Reading the interface between a nanobody and an Actinomycetes response regulator

A surface made partly of helix and partly of loop poses a mixed chemical problem: a binder must cover nonpolar patches while making up for the water it strips from charged side chains and exposed backbone. The site considered here, on a response regulator transcription factor from Actinomycetes, is such a surface.

The target sequence is: MTERLMDLVSTGRATASPDPRLDRLSEREVEVLTRVGLGETNDEIASALHLSPATARTYVSRILAKLSARDRPELVVIAHRSGLVR

The starting binder, a nanobody (VHH), is: QVQLVESGGSLVQPGGSLRLSCAASGRTGSIKTMGWFRQAPGKEREFVAAIILFTGRTNYADSAKGRFTLSRDNTKNTVYLQMNSLKPDDTAVYYCAAAPRFTTLLERFPNLYWGQGTQVTVSS

Here is the predicted structure of the unmutated complex.
Amino acid sequence: MTERLMDLVSTGRATASPDPRLDRLSEREVEVLTRVGLGETNDEIASALHLSPATARTYVSRILAKLSARDRPELVVIAHRSGLVR
Amino acid sequence: QVQLVESGGSLVQPGGSLRLSCAASGRTGSIKTMGWFRQAPGKEREFVAAIILFTGRTNYADSAKGRFTLSRDNTKNTVYLQMNSLKPDDTAVYYCAAAPRFTTLLERFPNLYWGQGTQVTVSS
């Protein structure tokens, strides 16, 4: 039996940690958030995912609502601090 | 419920290469991220690398950057760690780990699934 080991490393917890709010997102929304975190514009996201720019904007708005984020810069912070794009 | 099986650990000369594999089985649908840790004798287990399976995004410890490459084959629920330019300091038991979350920050995730480990020895 493989035991799960609680490896509680305290030194990294204060600044970055996995974010349970990402569980609210669909796989497509995770793809969009990842690209926002990498600095892509809505047009670049739309091109990469074969969406219209309006659809990409709608995804970003939906992600903002689901994560209770104020704006796109906060999404970038969330993507990096959660380890989605690190 | 989730089983992780490592393979590929071996004895190798300094400067050599090895490829480790980790195959996941059981209830693998919840696994979002897989990666590798290692533990040398008398040392704490340390993070090596992680990959988010769906996106392919990777993160490497400083000791691994430039020498190790983590990749995945989602059709086989398997990840591979290609280790090049091996040094005696790389000698350790290498453990596969998995998490049900989209994050490469595996060392900060409290409830990882763990493999049994595979021994890598770089002797000189």

All structures and binding effects here are computed estimates that would need confirming by experiment. Numbering runs sequentially along each chain and follows no antibody scheme. Target residues are marked as such; all others belong to the binder. Each candidate is compared with the parent sequence, meaning the best design so far.

Problem. Following T104I in CDR3, how does predicted binding compare with that of the parent sequence?

Solution. It is predicted to be worse, and the edit is dropped. T104 hydrogen-bonds to the backbone of target G83 through both its own backbone and its hydroxyl. Isoleucine lacks the hydroxyl, a plausible cause, although this candidate cannot be placed reliably on the target.

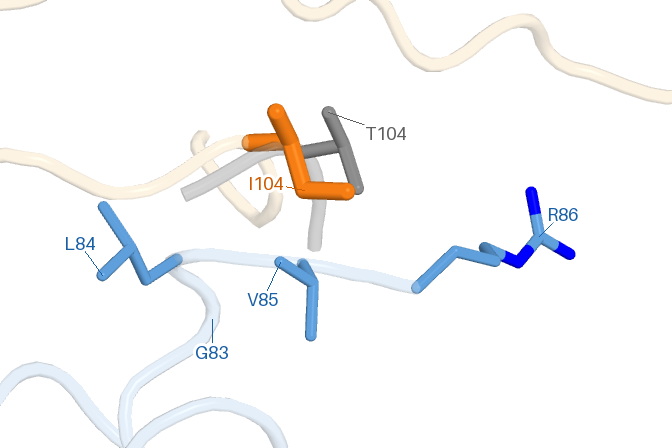
T104I beside target G83, L84, V85 and R86, with the old side chain in gray, the new one in orange and target residues in blue. Throughout, dashed lines are the polar contacts of just the one model drawn; the description keeps to bonds found in a majority of the models.

Problem. What happens to affinity when R57T is introduced into CDR2?

Solution. Predicted affinity rises sharply, and this candidate becomes the parent sequence. R57 lies against target T34 and L38, whereas T57 rests on target V85. A short, uncharged side chain may fit this loop more easily than a long, flexible arginine.

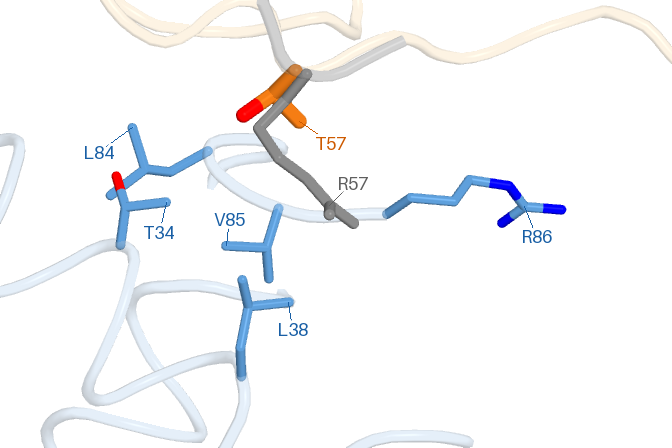
R57T with target T34, L38, L84, V85 and R86.

Problem. Do F54W and T58E, both in CDR2, reduce affinity?

Solution. Yes, computed affinity drops steeply, and neither is kept. Like F54, W54 lies against target E27 and E31, and it adds a hydrogen bond to the backbone of target E27. Position 58 only grazes target R86 before and after, while L105 loses target P18. The contacts do not explain so large a fall, and the added bulk cannot be separated from the added charge.

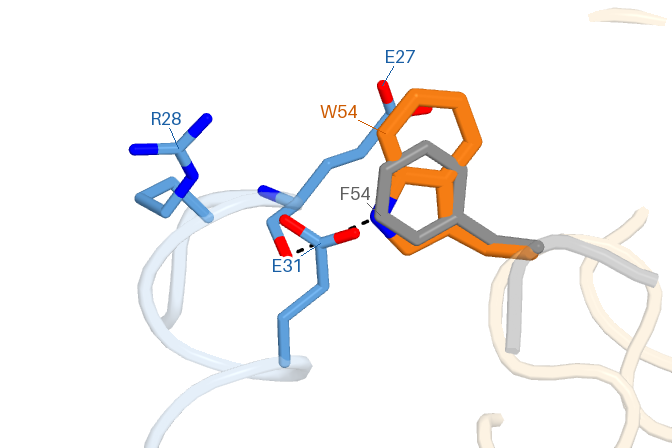
F54W with target E27, R28 and E31.

Problem. Is binding impaired by T103S with R108L in CDR3?

Solution. Yes, it is predicted to be badly impaired, so the parent sequence stands. There, T103 touches target P18 and hydrogen-bonds to the backbone of target S82, while R108 leans on target A16 and bonds to its backbone. The candidate has no dependable bound structure. Serine's missing methyl, leucine's inability to make a side-chain hydrogen bond, or both could be responsible.

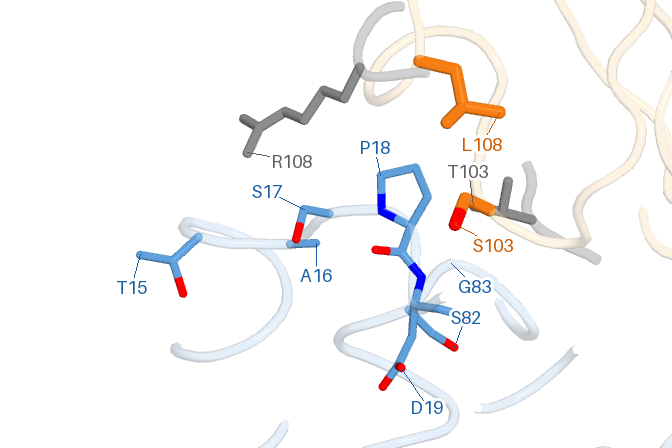
T103S and R108L laid onto the parent pose, with target T15 to D19, S82 and G83.

Problem. Following T104D and L105N in CDR3, how does the binder compare with the parent sequence?

Solution. It is predicted to bind far worse and is set aside. The edits remove the hydroxyl that bonds to target G83 and a leucine that spans target A16, S17, P18, S82 and G83. No trustworthy pose emerges, but burying either polar replacement is probably costly.

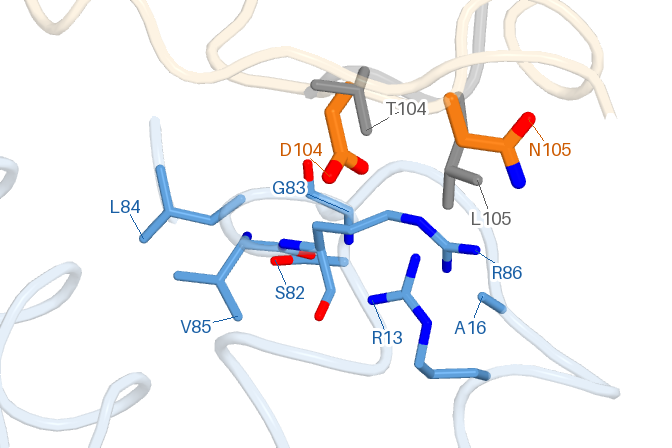
T104D and L105N laid onto the parent pose, with target R13, A16 and S82 to R86.

Problem. What happens to affinity with T104V?

Solution. Modelled affinity falls, so T104 stays. Valine keeps the backbone pairing with target G83 and touches target R86, but the side-chain hydrogen bond is gone. Because valine has nearly the shape of threonine, the comparison suggests that the hydroxyl itself matters.

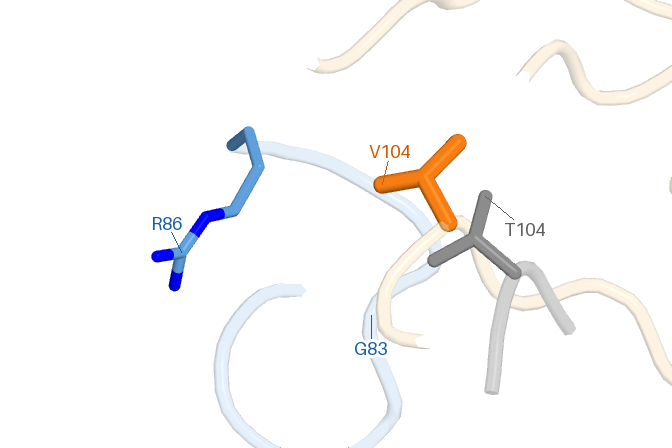
T104V with target G83 and R86.

Problem. Does T58D in CDR2 reduce affinity?

Solution. Yes, predicted affinity decreases greatly, and the edit is dropped. T58 hardly reaches target R86, whereas D58 forms a salt bridge and a backbone hydrogen bond with it. However, N59 no longer lies against that arginine, and L105 loses target A16 and S17. The new ion pair may come at the expense of more useful contacts.

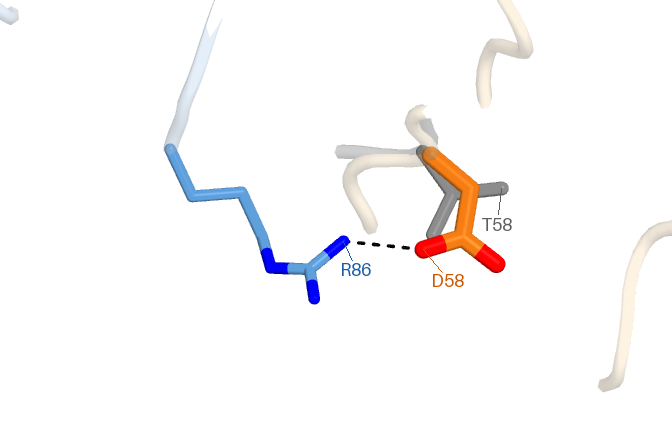
T58D with target R86.

Problem. Is binding impaired by L105G?

Solution. Yes, severely in the prediction, and L105 is retained. Leucine bridges the target's A16 to P18 stretch and its S82 and G83. Glycine has no side chain to fill that space and also loosens the backbone, which may be why no well-defined complex results.

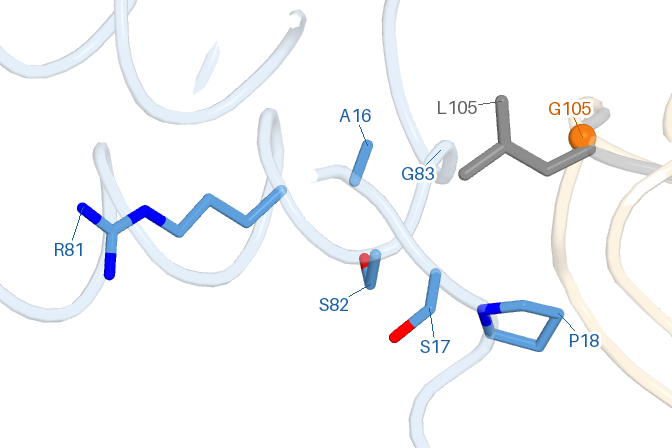
L105G laid onto the parent pose, with target A16 to P18 and R81 to G83.

Problem. Following P100V in CDR3, how does binding compare with that of the parent sequence?

Solution. The candidate is expected to bind worse and is not kept. Either residue merely brushes target D23, yet L105 loses target S17 and P18. Proline's rigid ring may help indirectly, by holding CDR3 in shape.

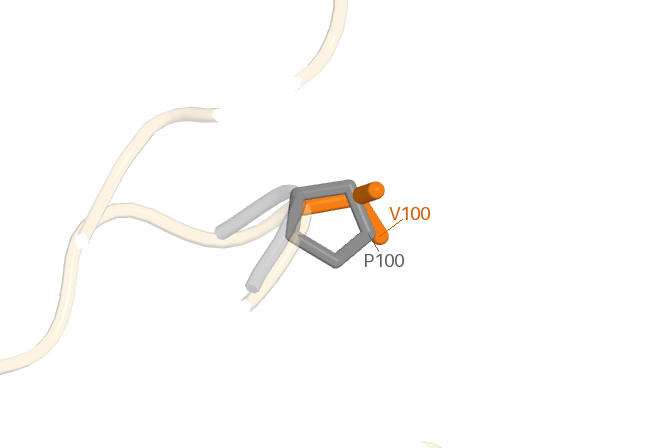
P100V, with no target residue close enough to be drawn.

Problem. What happens to affinity when T55L and T57S enter CDR2 together?

Solution. Computed affinity holds about steady, and the parent sequence is unchanged. T55 only skims target V30 and T34, while L55 settles against target E31. S57 gives up threonine's contact with target V85 and just grazes target L84. A gain may offset a loss, or both edits may be neutral.

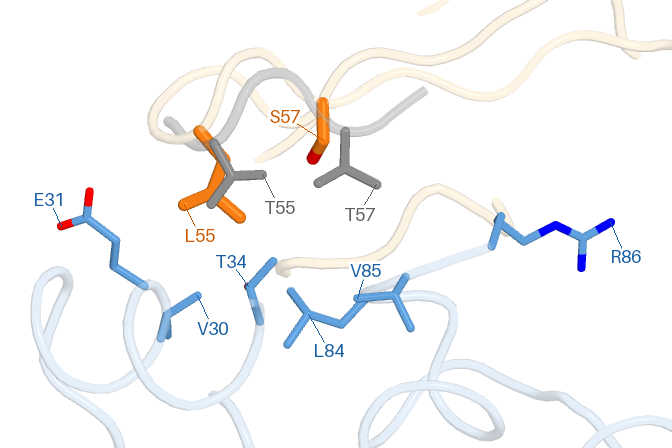
T55L and T57S with target V30, E31, T34 and L84 to R86.

Problem. Does N59E in CDR2 reduce affinity?

Solution. Yes, a large decrease is predicted, so N59 stays. Asparagine lies along target R86 and hydrogen-bonds to it. Glutamate might seem a natural partner for that arginine, but it contacts target R13 instead, as L105 now also does. The neutral amide's fit appears to count for more than opposite charge.

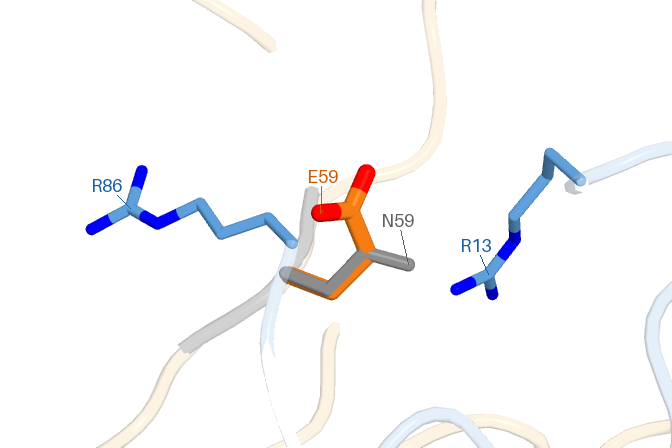
N59E with target R13 and R86.

Problem. Is binding impaired by T55V in CDR2 with F102Y in CDR3?

Solution. Not at all; predicted binding is greatly enhanced, and both edits join the parent sequence. Where T55 made only glancing contact, V55 sits against target V30, E31 and T34. Y102 keeps phenylalanine's contact with target V30 and also reaches target L22, while T57 gains a hydrogen bond to the backbone of target L84. Fuller coverage of the helical surface is a likely reason, though neither edit can be credited alone.

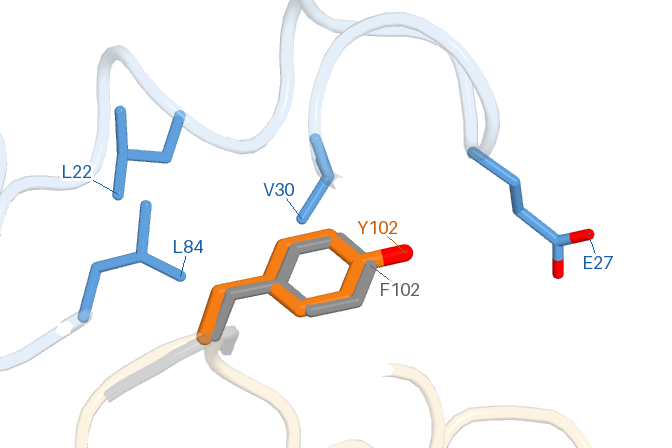
F102Y with target L22, E27, V30 and L84.

Problem. Following T57R and T103I, how does the binder compare with the parent sequence?

Solution. It is modelled to bind far worse, and both edits are discarded. The threonines at 57 and 103 bond to the backbone of target L84 and S82, respectively. Both replacements are larger and lack the hydroxyl, and the binder's placement becomes uncertain. Arginine has already fared poorly at 57, so the share due to isoleucine is unknown.

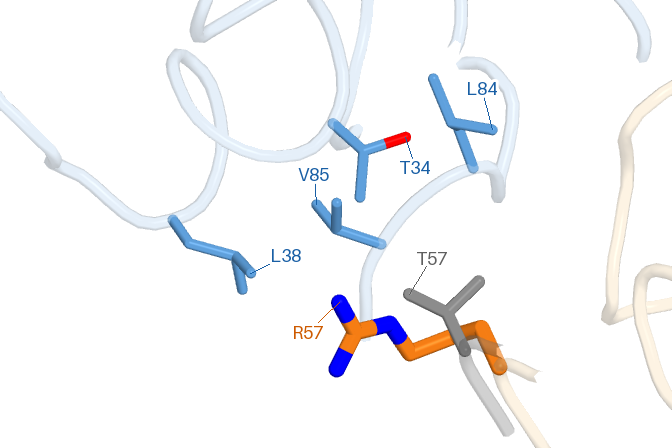
T57R with target T34, L38, L84 and V85.

Problem. What happens to affinity when G29S is introduced into CDR1?

Solution. Predicted affinity is about the same, and the edit is not carried forward. Neither glycine nor serine makes lasting contact with the target, so a small side chain here probably has little to affect.

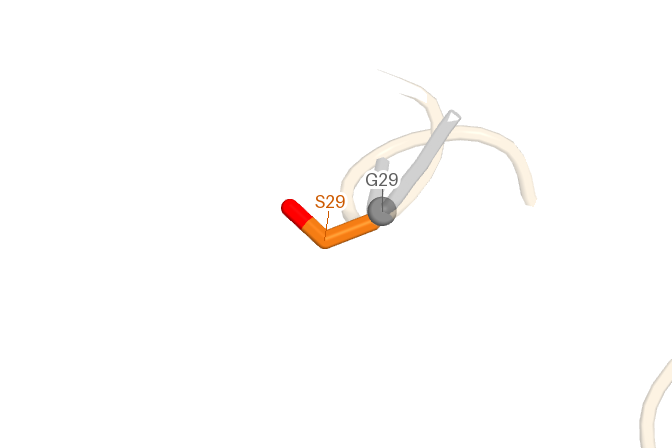
G29S, with no target residue near enough to appear.

Problem. Does T103D reduce affinity?

Solution. Yes, computed affinity decreases sharply, and T103 is retained. Aspartate loses the hydrogen bond to target S82 and only skims target P18, S82 and G83. Nearby, R101 loses target P18 and L105 loses target A16. A carboxylate cannot donate a hydrogen bond as a hydroxyl does and is costly to remove from water, which may unsettle the loop.

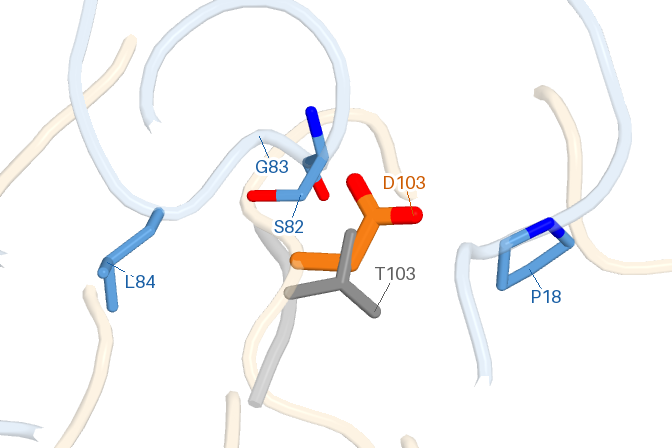
T103D with target P18, S82, G83 and L84.

Problem. Is binding impaired by R101P in CDR3?

Solution. Yes, heavy impairment is predicted, and the parent sequence stands. R101 lies across target P18 and P20 and forms a salt bridge with target D23. Proline has neither the reach nor the charge, and it restricts the backbone. Without a reliable pose, these possible causes cannot be told apart.

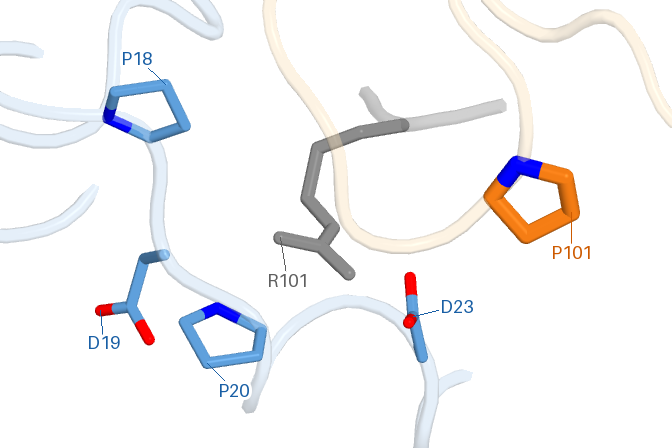
R101P laid onto the parent pose, with target P18, D19, P20 and D23.

Problem. Following F54L, how does the binder compare with the parent sequence?

Solution. It is predicted to bind better and becomes the parent sequence. Leucine keeps the contacts with target E27 and E31 and adds target V30, which V55 gives up. T57 also comes to rest against target L84 and V85. A smaller, branched side chain may let CDR2 sit more snugly than an aromatic ring does.

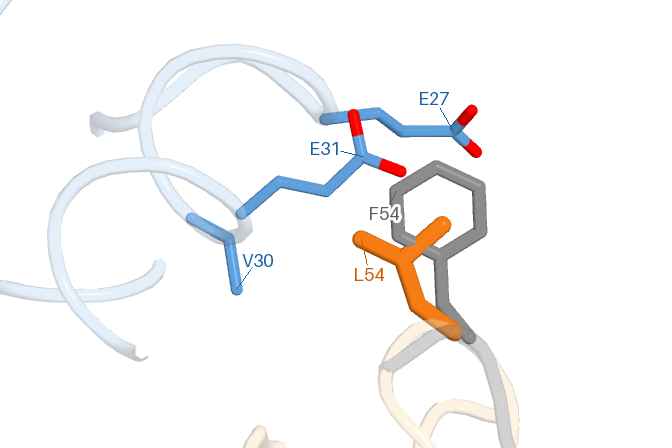
F54L with target E27, V30 and E31.

Problem. What happens to affinity with P100S and L105N together?

Solution. Predicted affinity falls, and neither edit is kept. S100 loses proline's faint contact with target D23. L105 covers target A16, S17, P18 and G83, but N105 touches only target A16, and R108 loses its hydrogen bond to that residue. Both a looser loop and reduced nonpolar contact could contribute.

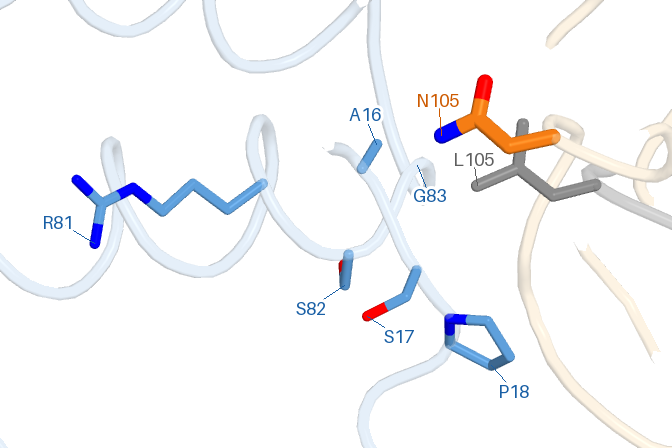
L105N with target A16 to P18 and R81 to G83.

The best design overall carries F54L, T55V, R57T and F102Y. It is predicted to bind far better than the start, with a confidently modelled interface.

Its sequence is: QVQLVESGGSLVQPGGSLRLSCAASGRTGSIKTMGWFRQAPGKEREFVAAIILLVGTTNYADSAKGRFTLSRDNTKNTVYLQMNSLKPDDTAVYYCAAAPRYTTLLERFPNLYWGQGTQVTVSS

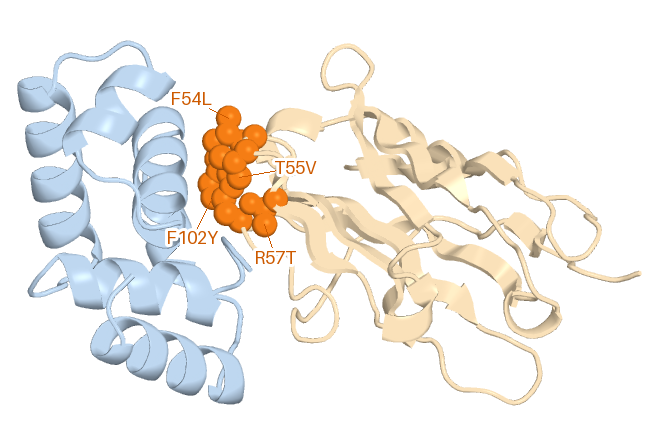
The whole final complex, with the target in pale blue, the binder in pale orange and the side chains that differ from the start as orange spheres.

The predictions favor a CDR3 that meets the target's exposed backbone with well-placed hydrogen bonds. That means threonines at 103 and 104, facing target S82 and G83, with leucine at 105 bridging the neighboring target segments. Arginine at 101 pairs with target D23, and proline at 100 probably supports the loop. R108 bonds to target A16, while F109 and the CDR2 residue I52 cover target P18 and L84, though none of these is tested alone.

In CDR2 the predictions favor compact, uncharged side chains: leucine at 54 against the target helix, threonine at 57 beside target L84 and V85, and asparagine at 59 on target R86. Valine at 55 is favored jointly with tyrosine at 102 in CDR3. They disfavor arginine at 57, acidic residues at 58, 59 and 103, and loss of the hydroxyl at 104 or the leucine at 105. A nearby positive charge on this target is not reason enough to add a negative one to the binder.